Student: A tyrosine on a strand sits at the heart of this site on MraZ, a transcriptional regulator from Actinomycetota. The binder is an antibody Fv.

Target: MFLGEAEHSLDAKGRVILPVKYRDQLKEGAYIVKGKGGCLFIYASEEFEGVARQVRDQSRRGETELQAARTFFAGAEPITPDKQGRVAIPQHLRTYADLDRDVVVAGVFSRIEVWDRQRWRERDQRGDQSLTESSNLPEFGI

Starting design: VH: EVQLVESGGGLVQPGGSLRLSCAASGFLLLLYRIHWVRQAPGKGLEWVAVINSLRDGIAYADSVKGRFTISADTSKNTAYLQMNSLRAEDTAVYYCARTRTPDQNVLAYWGQGTLVTVSS VL: DIQMTQSPSSLSASVGDRVTITCRASQDIDDELAWYQQKPGKAPKLLIYSADELQSGVPSRFSGSGSGTDFTLTISSLQPEDFATYYCQQAYSIPITFGQGTKVEIK

Modelled complex:
Amino acid sequence: MFLGEAEHSLDAKGRVILPVKYRDQLKEGAYIVKGKGGCLFIYASEEFEGVARQVRDQSRRGETELQAARTFFAGAEPITPDKQGRVAIPQHLRTYADLDRDVVVAGVFSRIEVWDRQRWRERDQRGDQSLTESSNLPEFGI
Amino acid sequence: EVQLVESGGGLVQPGGSLRLSCAASGFLLLLYRIHWVRQAPGKGLEWVAVINSLRDGIAYADSVKGRFTISADTSKNTAYLQMNSLRAEDTAVYYCARTRTPDQNVLAYWGQGTLVTVSS
Amino acid sequence: DIQMTQSPSSLSASVGDRVTITCRASQDIDDELAWYQQKPGKAPKLLIYSADELQSGVPSRFSGSGSGTDFTLTISSLQPEDFATYYCQQAYSIPITFGQGTKVEIK
Repeated sequence: MFLGEAEHSLDAKGRVILPVKYRDQLKEGAYIVKGKGGCLFIYASEEFEGVARQVRDQSRRGETELQAARTFFAGAEPITPDKQGRVAIPQHLRTYADLDRDVVVAGVFSRIEVWDRQRWRERDQRGDQSLTESSNLPEFGI
Repeated sequence: EVQLVESGGGLVQPGGSLRLSCAASGFLLLLYRIHWVRQAPGKGLEWVAVINSLRDGIAYADSVKGRFTISADTSKNTAYLQMNSLRAEDTAVYYCARTRTPDQNVLAYWGQGTLVTVSS
Repeated sequence: DIQMTQSPSSLSASVGDRVTITCRASQDIDDELAWYQQKPGKAPKLLIYSADELQSGVPSRFSGSGSGTDFTLTISSLQPEDFATYYCQQAYSIPITFGQGTKVEIK
């Protein structure tokens, strides 16, 4: 389970340091994929297995679903944090997510998301507004 | 639990063929690299081949290139080693192994091995 | 291809001894070295990965060290179940390659 967010920078080789609290969960490998909304998703390998099964099952429904599955798997890259906790983000994924130097690494339950910092701030602002405007949110046992 | 089970070994004449199977359970074979490693009687470990099903990545040891073909059927979660033009020096126990992580070549999970004997 | 050379080829030791096995790569492999234990009639078992990281379930008397070209496996206090053959393996590039093995025998 991944929670919280941190601002980081990509180095010249396209590597980003992961928060220490995420590293043990990725020690046995992870996958980085294109995420909806123009970010990247990082899954621990065990979690990605479930996602991959779902995508494969949906590919059997028709041609549209098959083509989406091909795009999903073609974009997936295996990664493992190095001893310093860094992961190298492939160039084609940095291009997809429009990543430059400044990024946000955010925990979202079953996955980590990597965003361009400016695009994250714009999205975060919209999320806060949605939460504030909903008077019918379920009662939380916080 | 991660398991690998080899099958298909046996006695074959020189120049013959065998197909080995590596049935995987407890993980999706599609997502990991599968290696074949062999061990001749009383000898050390020799790498044979690797398949990375997600990327269609395949490589072979020079000693088997052109004679052996590694493949996978991801719908059956099974890898294969087709061995053609077998020679006496191919006599070995053949292991399949899965990597520890999807992106590295450290072999954390091994099958029990299957014996291939090539003799006249 | 990267050649891996183990030393010694065999050794005799008593229960409780400290045992050291070395492995040399023909070129710099950073820390991408693994150690395996193999008992007769069994598949190899991973002990150490990334030169010095202990695989889950492996006793702490096993340790690894080194980087670049020179690597060491140490058993701090040899136990009866540790009499086996040990292999190093570089994971740096394909083809992956193994050392020739070191047989650890009871004295």

How do they meet?

Tutor: That tyrosine, Y31, touches H:L31, H:L54 and H:P102. H: and L: mark the heavy and light chains, target residues have no prefix, and numbering is sequential along each chain. All structures and outcomes here are computed predictions, not measurements. Each mutant is built on and compared with the reference, the best design so far.

Student: H:L31 also touches helix residues F48, E49 and A52, H:R55 pairs with E77 and bonds to nearby backbone, and L:E53 grazes K27 and K83. Would switching to H:L31Y/H:R55P/L:E53M improve binding?

Tutor: No, a large setback is predicted, with no reliable pose. Tyrosine may crowd the helix and proline cannot replace arginine's bonds, but the effects are inseparable.

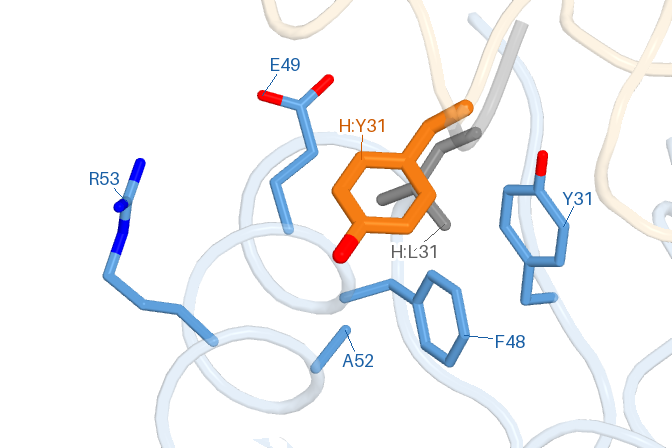
H:L31Y near Y31, F48, E49 and A52, with the old side chain gray, the new one orange and target residues blue. The close-ups each come from a single predicted structure, whose polar contacts are dashed; some don't hold up in repeat predictions, and the text doesn't count them.

Student: H:D56 has no lasting target contact. Is binding preserved in H:D56G?

Tutor: Yes, essentially preserved in the prediction, so the reference stays. H:L28 loses its backbone hydrogen bond to E49, apparently at little cost.

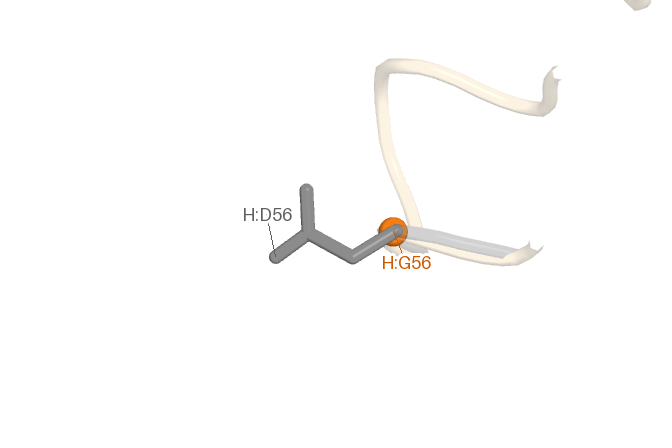
H:D56G, with no target residue close enough to draw.

Student: H:T101 rests against E28 and G29, and L:D52 forms a salt bridge with K83. If built, would H:T101G/L:D52Y beat the reference?

Tutor: Probably not; it is expected to fall far short. No dependable pose emerges, perhaps because glycine loosens CDR-H3 while tyrosine removes a charge facing K83.

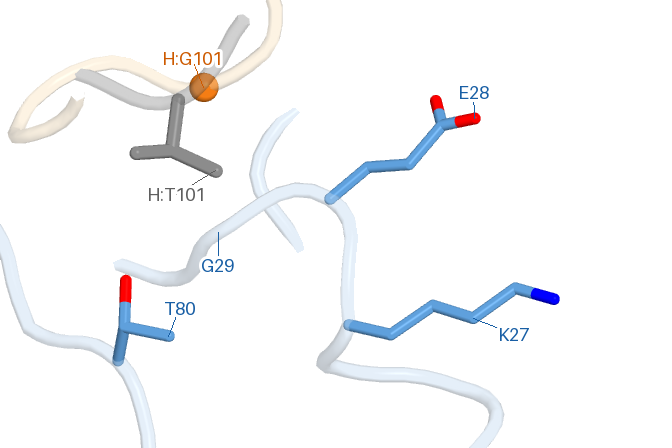
H:T101G beside K27, E28, G29 and T80.

Student: L:S93 makes no consistent contact. Is L:S93E tolerated without loss of affinity?

Tutor: Yes, predicted affinity is about unchanged, and the mutation is not kept. Some heavy-chain contacts with E49, Y31 and F73 drop away, with no evident link to this position.

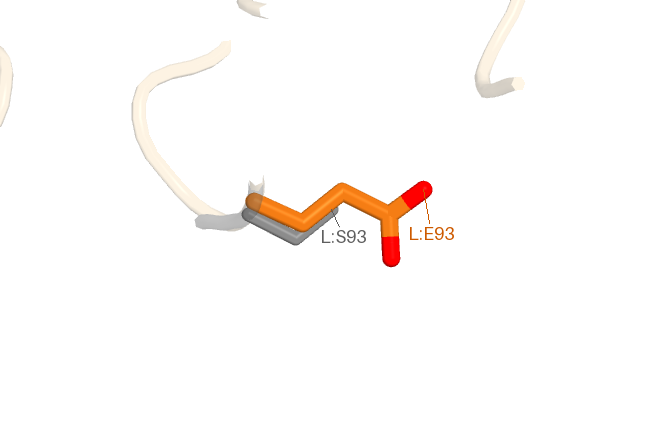
L:S93E, with no target residue in drawing range.

Student: H:R33 has no regular target partner, and H:Q104 only brushes T80. Would swapping the reference for H:R33P/H:Q104K help?

Tutor: Yes, a predicted improvement, and it becomes the reference. Neither new residue holds the target, but H:P102 now packs against P78, and H:D103 against T80. Either mutation may help CDR-H3 settle.

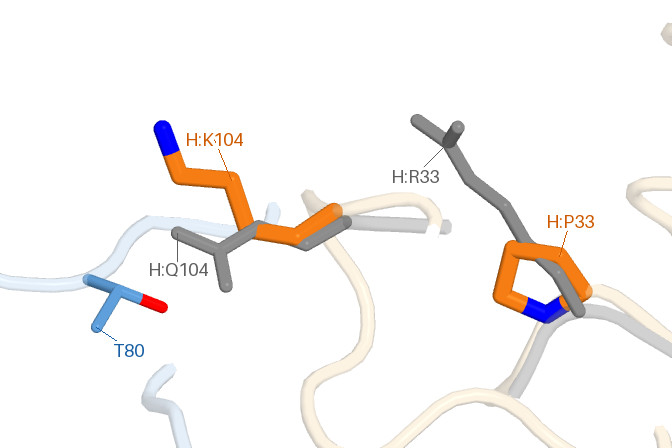
H:Q104K and H:R33P, shown with T80.

Student: H:L31 lies against Y31, F48 and E49, with a backbone hydrogen bond to Y31, while framework residue L:Y49 skims K27. Does binding survive H:L31W/L:Y49V?

Tutor: No, predicted binding is greatly reduced, and the placement is uncertain. Both aromatic replacements of H:L31 fare badly, suggesting limited room, though neither comes alone.

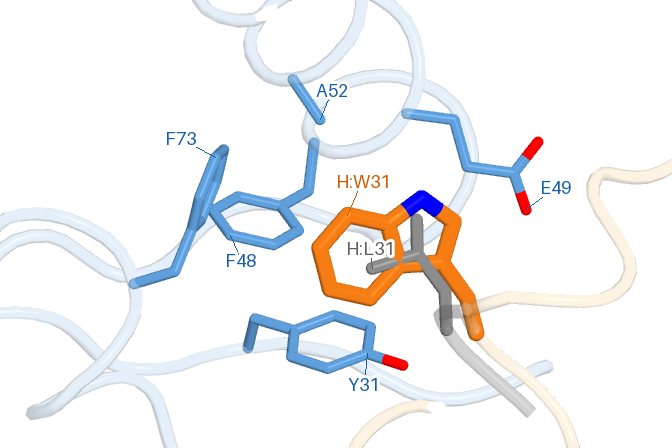
H:L31W among Y31, F48, E49, A52 and F73.

Student: H:R100 bonds to the K27 backbone and pairs with E28. H:D103 lies along P78, I79 and T80, hydrogen-bonding to T80, and L:D31 pairs with K83. Would H:R100K/H:D103F/L:D31W outperform the reference?

Tutor: Probably not; it is computed to be far worse, without a trustworthy pose. Trading both aspartates for aromatics plausibly sacrifices the polar bonds to T80 and K83.

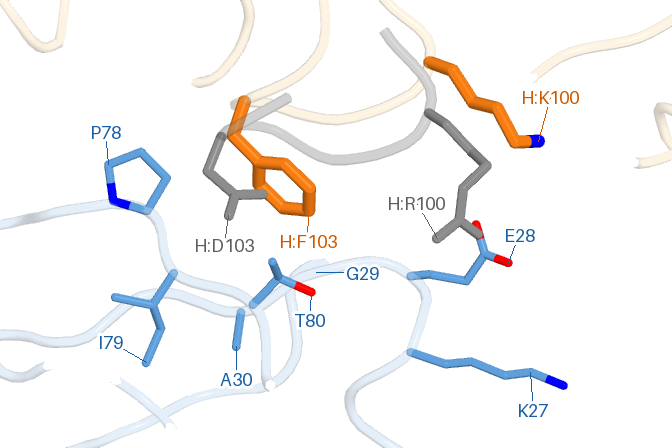
H:D103F and H:R100K with K27, E28, P78, I79 and T80.

Student: H:P102 nestles against Y31 and P78. H:F27 just reaches E49 and R53, as L:E53 does K83. Is H:F27Y/H:P102L/L:E53D tolerated?

Tutor: No, much of the predicted affinity is lost, and no clear pose remains. The proline is the main suspect, since its ring both packs and restrains the loop, while the other mutations are conservative.

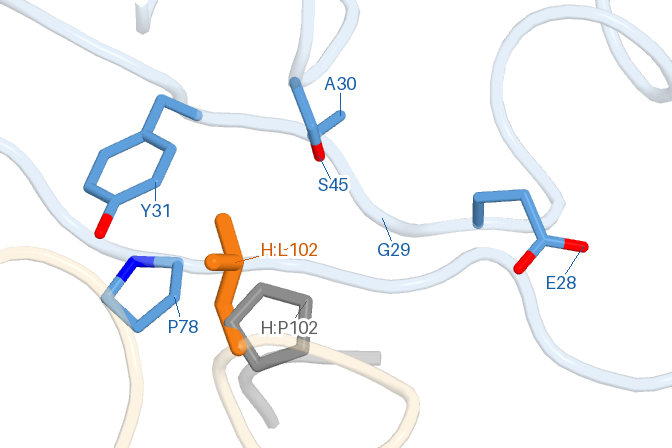
H:P102L near G29, A30, Y31 and P78.

Student: H:T101 sits on the loop residues E28 and G29. Would moving to H:T101A be an upgrade?

Tutor: No, a predicted setback. Alanine keeps E28 but loses G29, and the salt bridge from H:R100 to E28 goes, although H:K104 gains contact with T80. Alanine may be too small here.

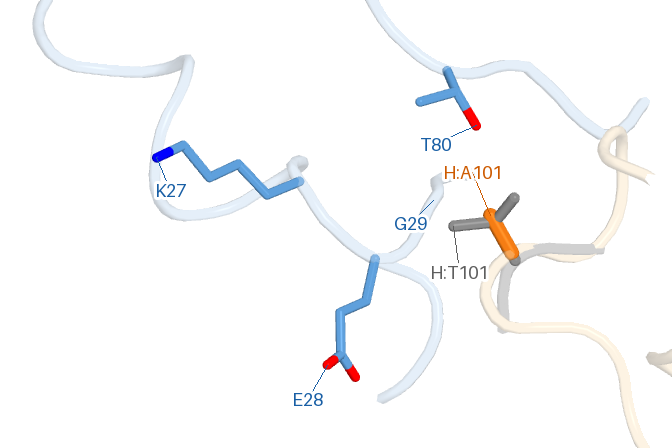
H:T101A beside K27, E28, G29 and T80.

Student: H:R55 pairs with E77, and H:P102 touches Y31 and P78. Is binding preserved in H:R55M/H:P102V?

Tutor: No, modelled binding drops sharply, with no convincing pose. Methionine cannot form the salt bridge and valine lacks proline's ring, so either could be responsible.

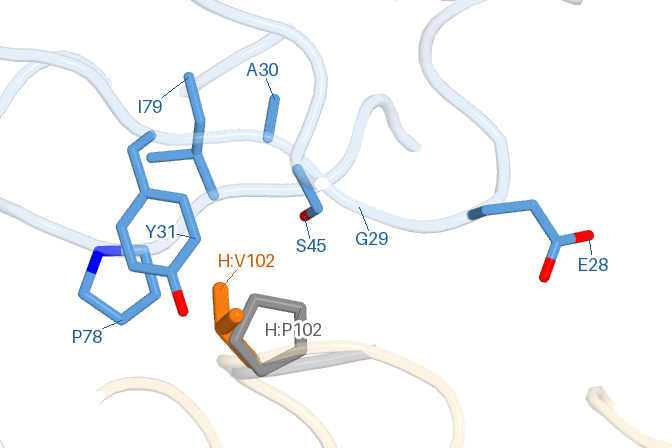
H:P102V laid onto the reference pose, near Y31, P78 and I79.

Student: H:L28 leans on E49 and R53, with a backbone hydrogen bond to E49, and H:L54 touches Y31. Assuming H:L28V/H:L54Y were built, would it win?

Tutor: Probably not; it is predicted to trail badly. Valine retains only packing against E49, and tyrosine meets P78 instead of Y31. Valine may be too short to span the helix turn, and tyrosine too bulky for leucine's place.

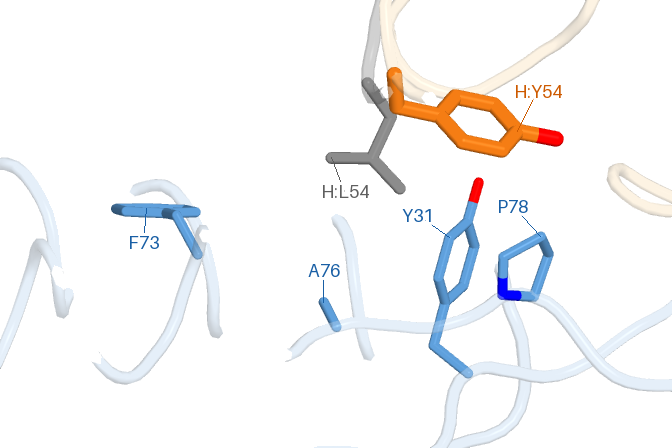
H:L54Y with Y31, F73, A76 and P78.

Student: Is H:L28Y, replacing that same leucine on E49 and R53, tolerated?

Tutor: No, predicted affinity falls. Tyrosine touches E49, A52 and R56 but gives up R53 and the backbone hydrogen bond. A rigid ring probably follows this helix less well.

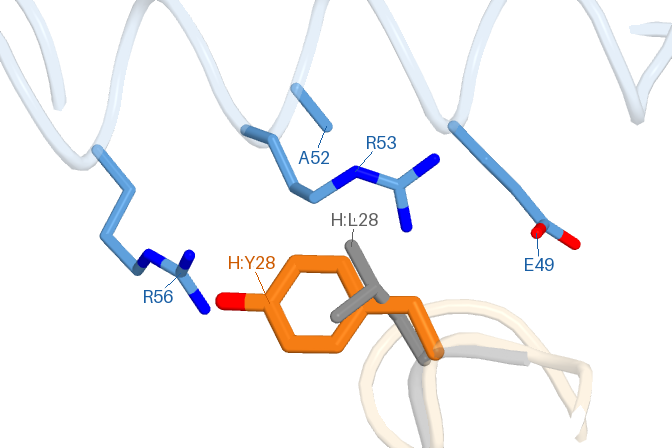
H:L28Y against E49, A52, R53 and R56.

Student: H:L54 contacts Y31, and H:D103 holds the stretch from P78 to T80. Would adopting H:L54R/H:D103P improve matters?

Tutor: No, a large computed setback that leaves the pose unresolved. Proline cannot reproduce aspartate's hydrogen bonds to T80, and arginine may suit the aromatic patch poorly.

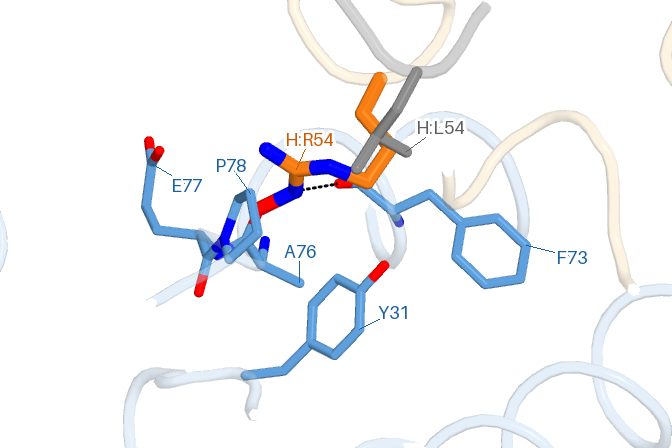
H:L54R near Y31, F73, E77 and P78.

Student: H:D56 still lacks a stable contact. Does H:D56G preserve binding in the current reference?

Tutor: Preserved and improved, the prediction says, so this becomes the reference. Glycine has no steady partner either, so contacts do not explain the gain. The same mutation is neutral before H:R33P/H:Q104K, suggesting that background matters.

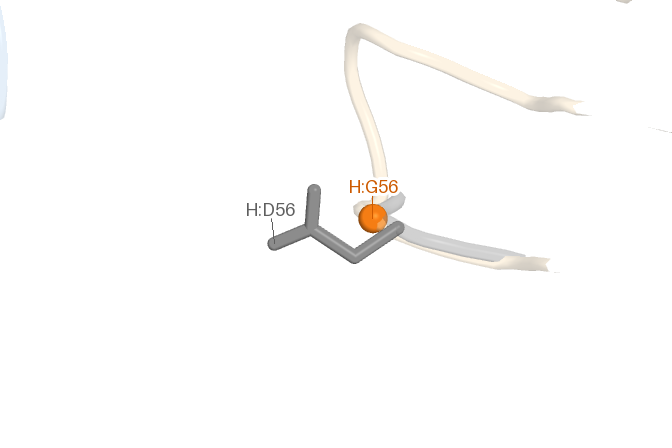
H:D56G, with no target residue near enough to show.

Student: H:L28 rests on E49 and R53, while H:G57 and H:V106 have no persistent contacts. Would H:L28M/H:G57T/H:V106T beat the reference?

Tutor: Most likely, yes; it is predicted to bind better, and all three mutations carry forward. Methionine keeps leucine's contacts and adds A52, and H:R55 regains a bond to the F73 backbone. A flexible chain may fit the helix well, though the threonines, without steady contacts, could contribute indirectly.

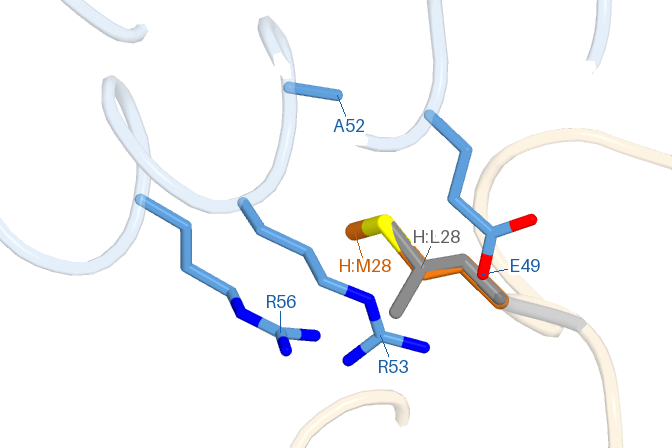
H:L28M along E49, A52, R53 and R56.

Student: H:T101 still packs against E28 and G29. Is H:T101N tolerated without loss of affinity?

Tutor: Yes, and predicted affinity even improves, making it the reference. Asparagine keeps that packing and hydrogen-bonds to the K27 backbone and to T80, which H:K104 now touches too. Its amide seems to bridge two target loops, as glycine and alanine cannot.

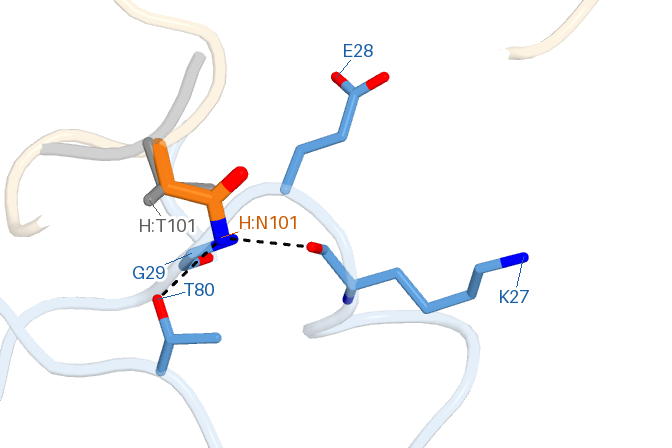
H:T101N beside K27, E28, G29 and T80.

Student: Which design is best overall?

Tutor: This one, carrying H:L28M/H:R33P/H:D56G/H:G57T/H:T101N/H:Q104K/H:V106T. It is predicted to bind far better than the start, with a confidently modelled interface.

Final design: VH: EVQLVESGGGLVQPGGSLRLSCAASGFMLLLYPIHWVRQAPGKGLEWVAVINSLRGTIAYADSVKGRFTISADTSKNTAYLQMNSLRAEDTAVYYCARTRNPDKNTLAYWGQGTLVTVSS VL: DIQMTQSPSSLSASVGDRVTITCRASQDIDDELAWYQQKPGKAPKLLIYSADELQSGVPSRFSGSGSGTDFTLTISSLQPEDFATYYCQQAYSIPITFGQGTKVEIK

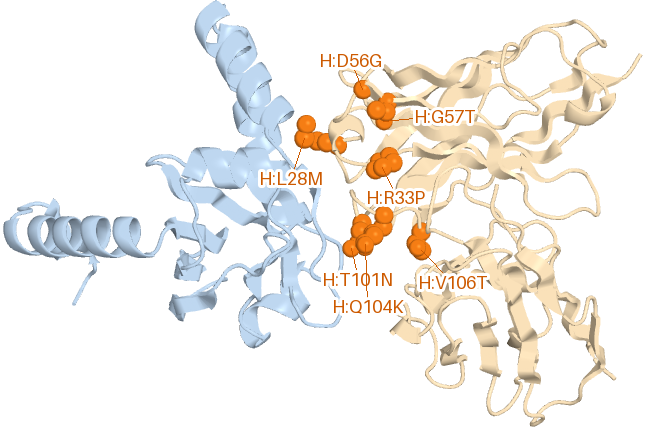
The final complex, with the target pale blue, the binder pale orange and side chains that differ from the start as orange spheres.

Student: So what does this target want from a binder?

Tutor: The predictions favor moderately sized hydrophobic residues around Y31, namely H:L31, H:L54 and H:P102, and a flexible one such as H:M28 along the helix from E49 to R56. Polar partners surround that core: H:N101 links K27 and T80, H:D103 bonds to T80, H:R55 pairs with E77, and L:D31 and L:D52 meet K83.

Single mutations argue against tyrosine at H:28 and alanine at H:101. Aromatics at H:31 or H:54, replacing H:P102, and stripping those charged partners also look best avoided, although that evidence comes only from combined mutations.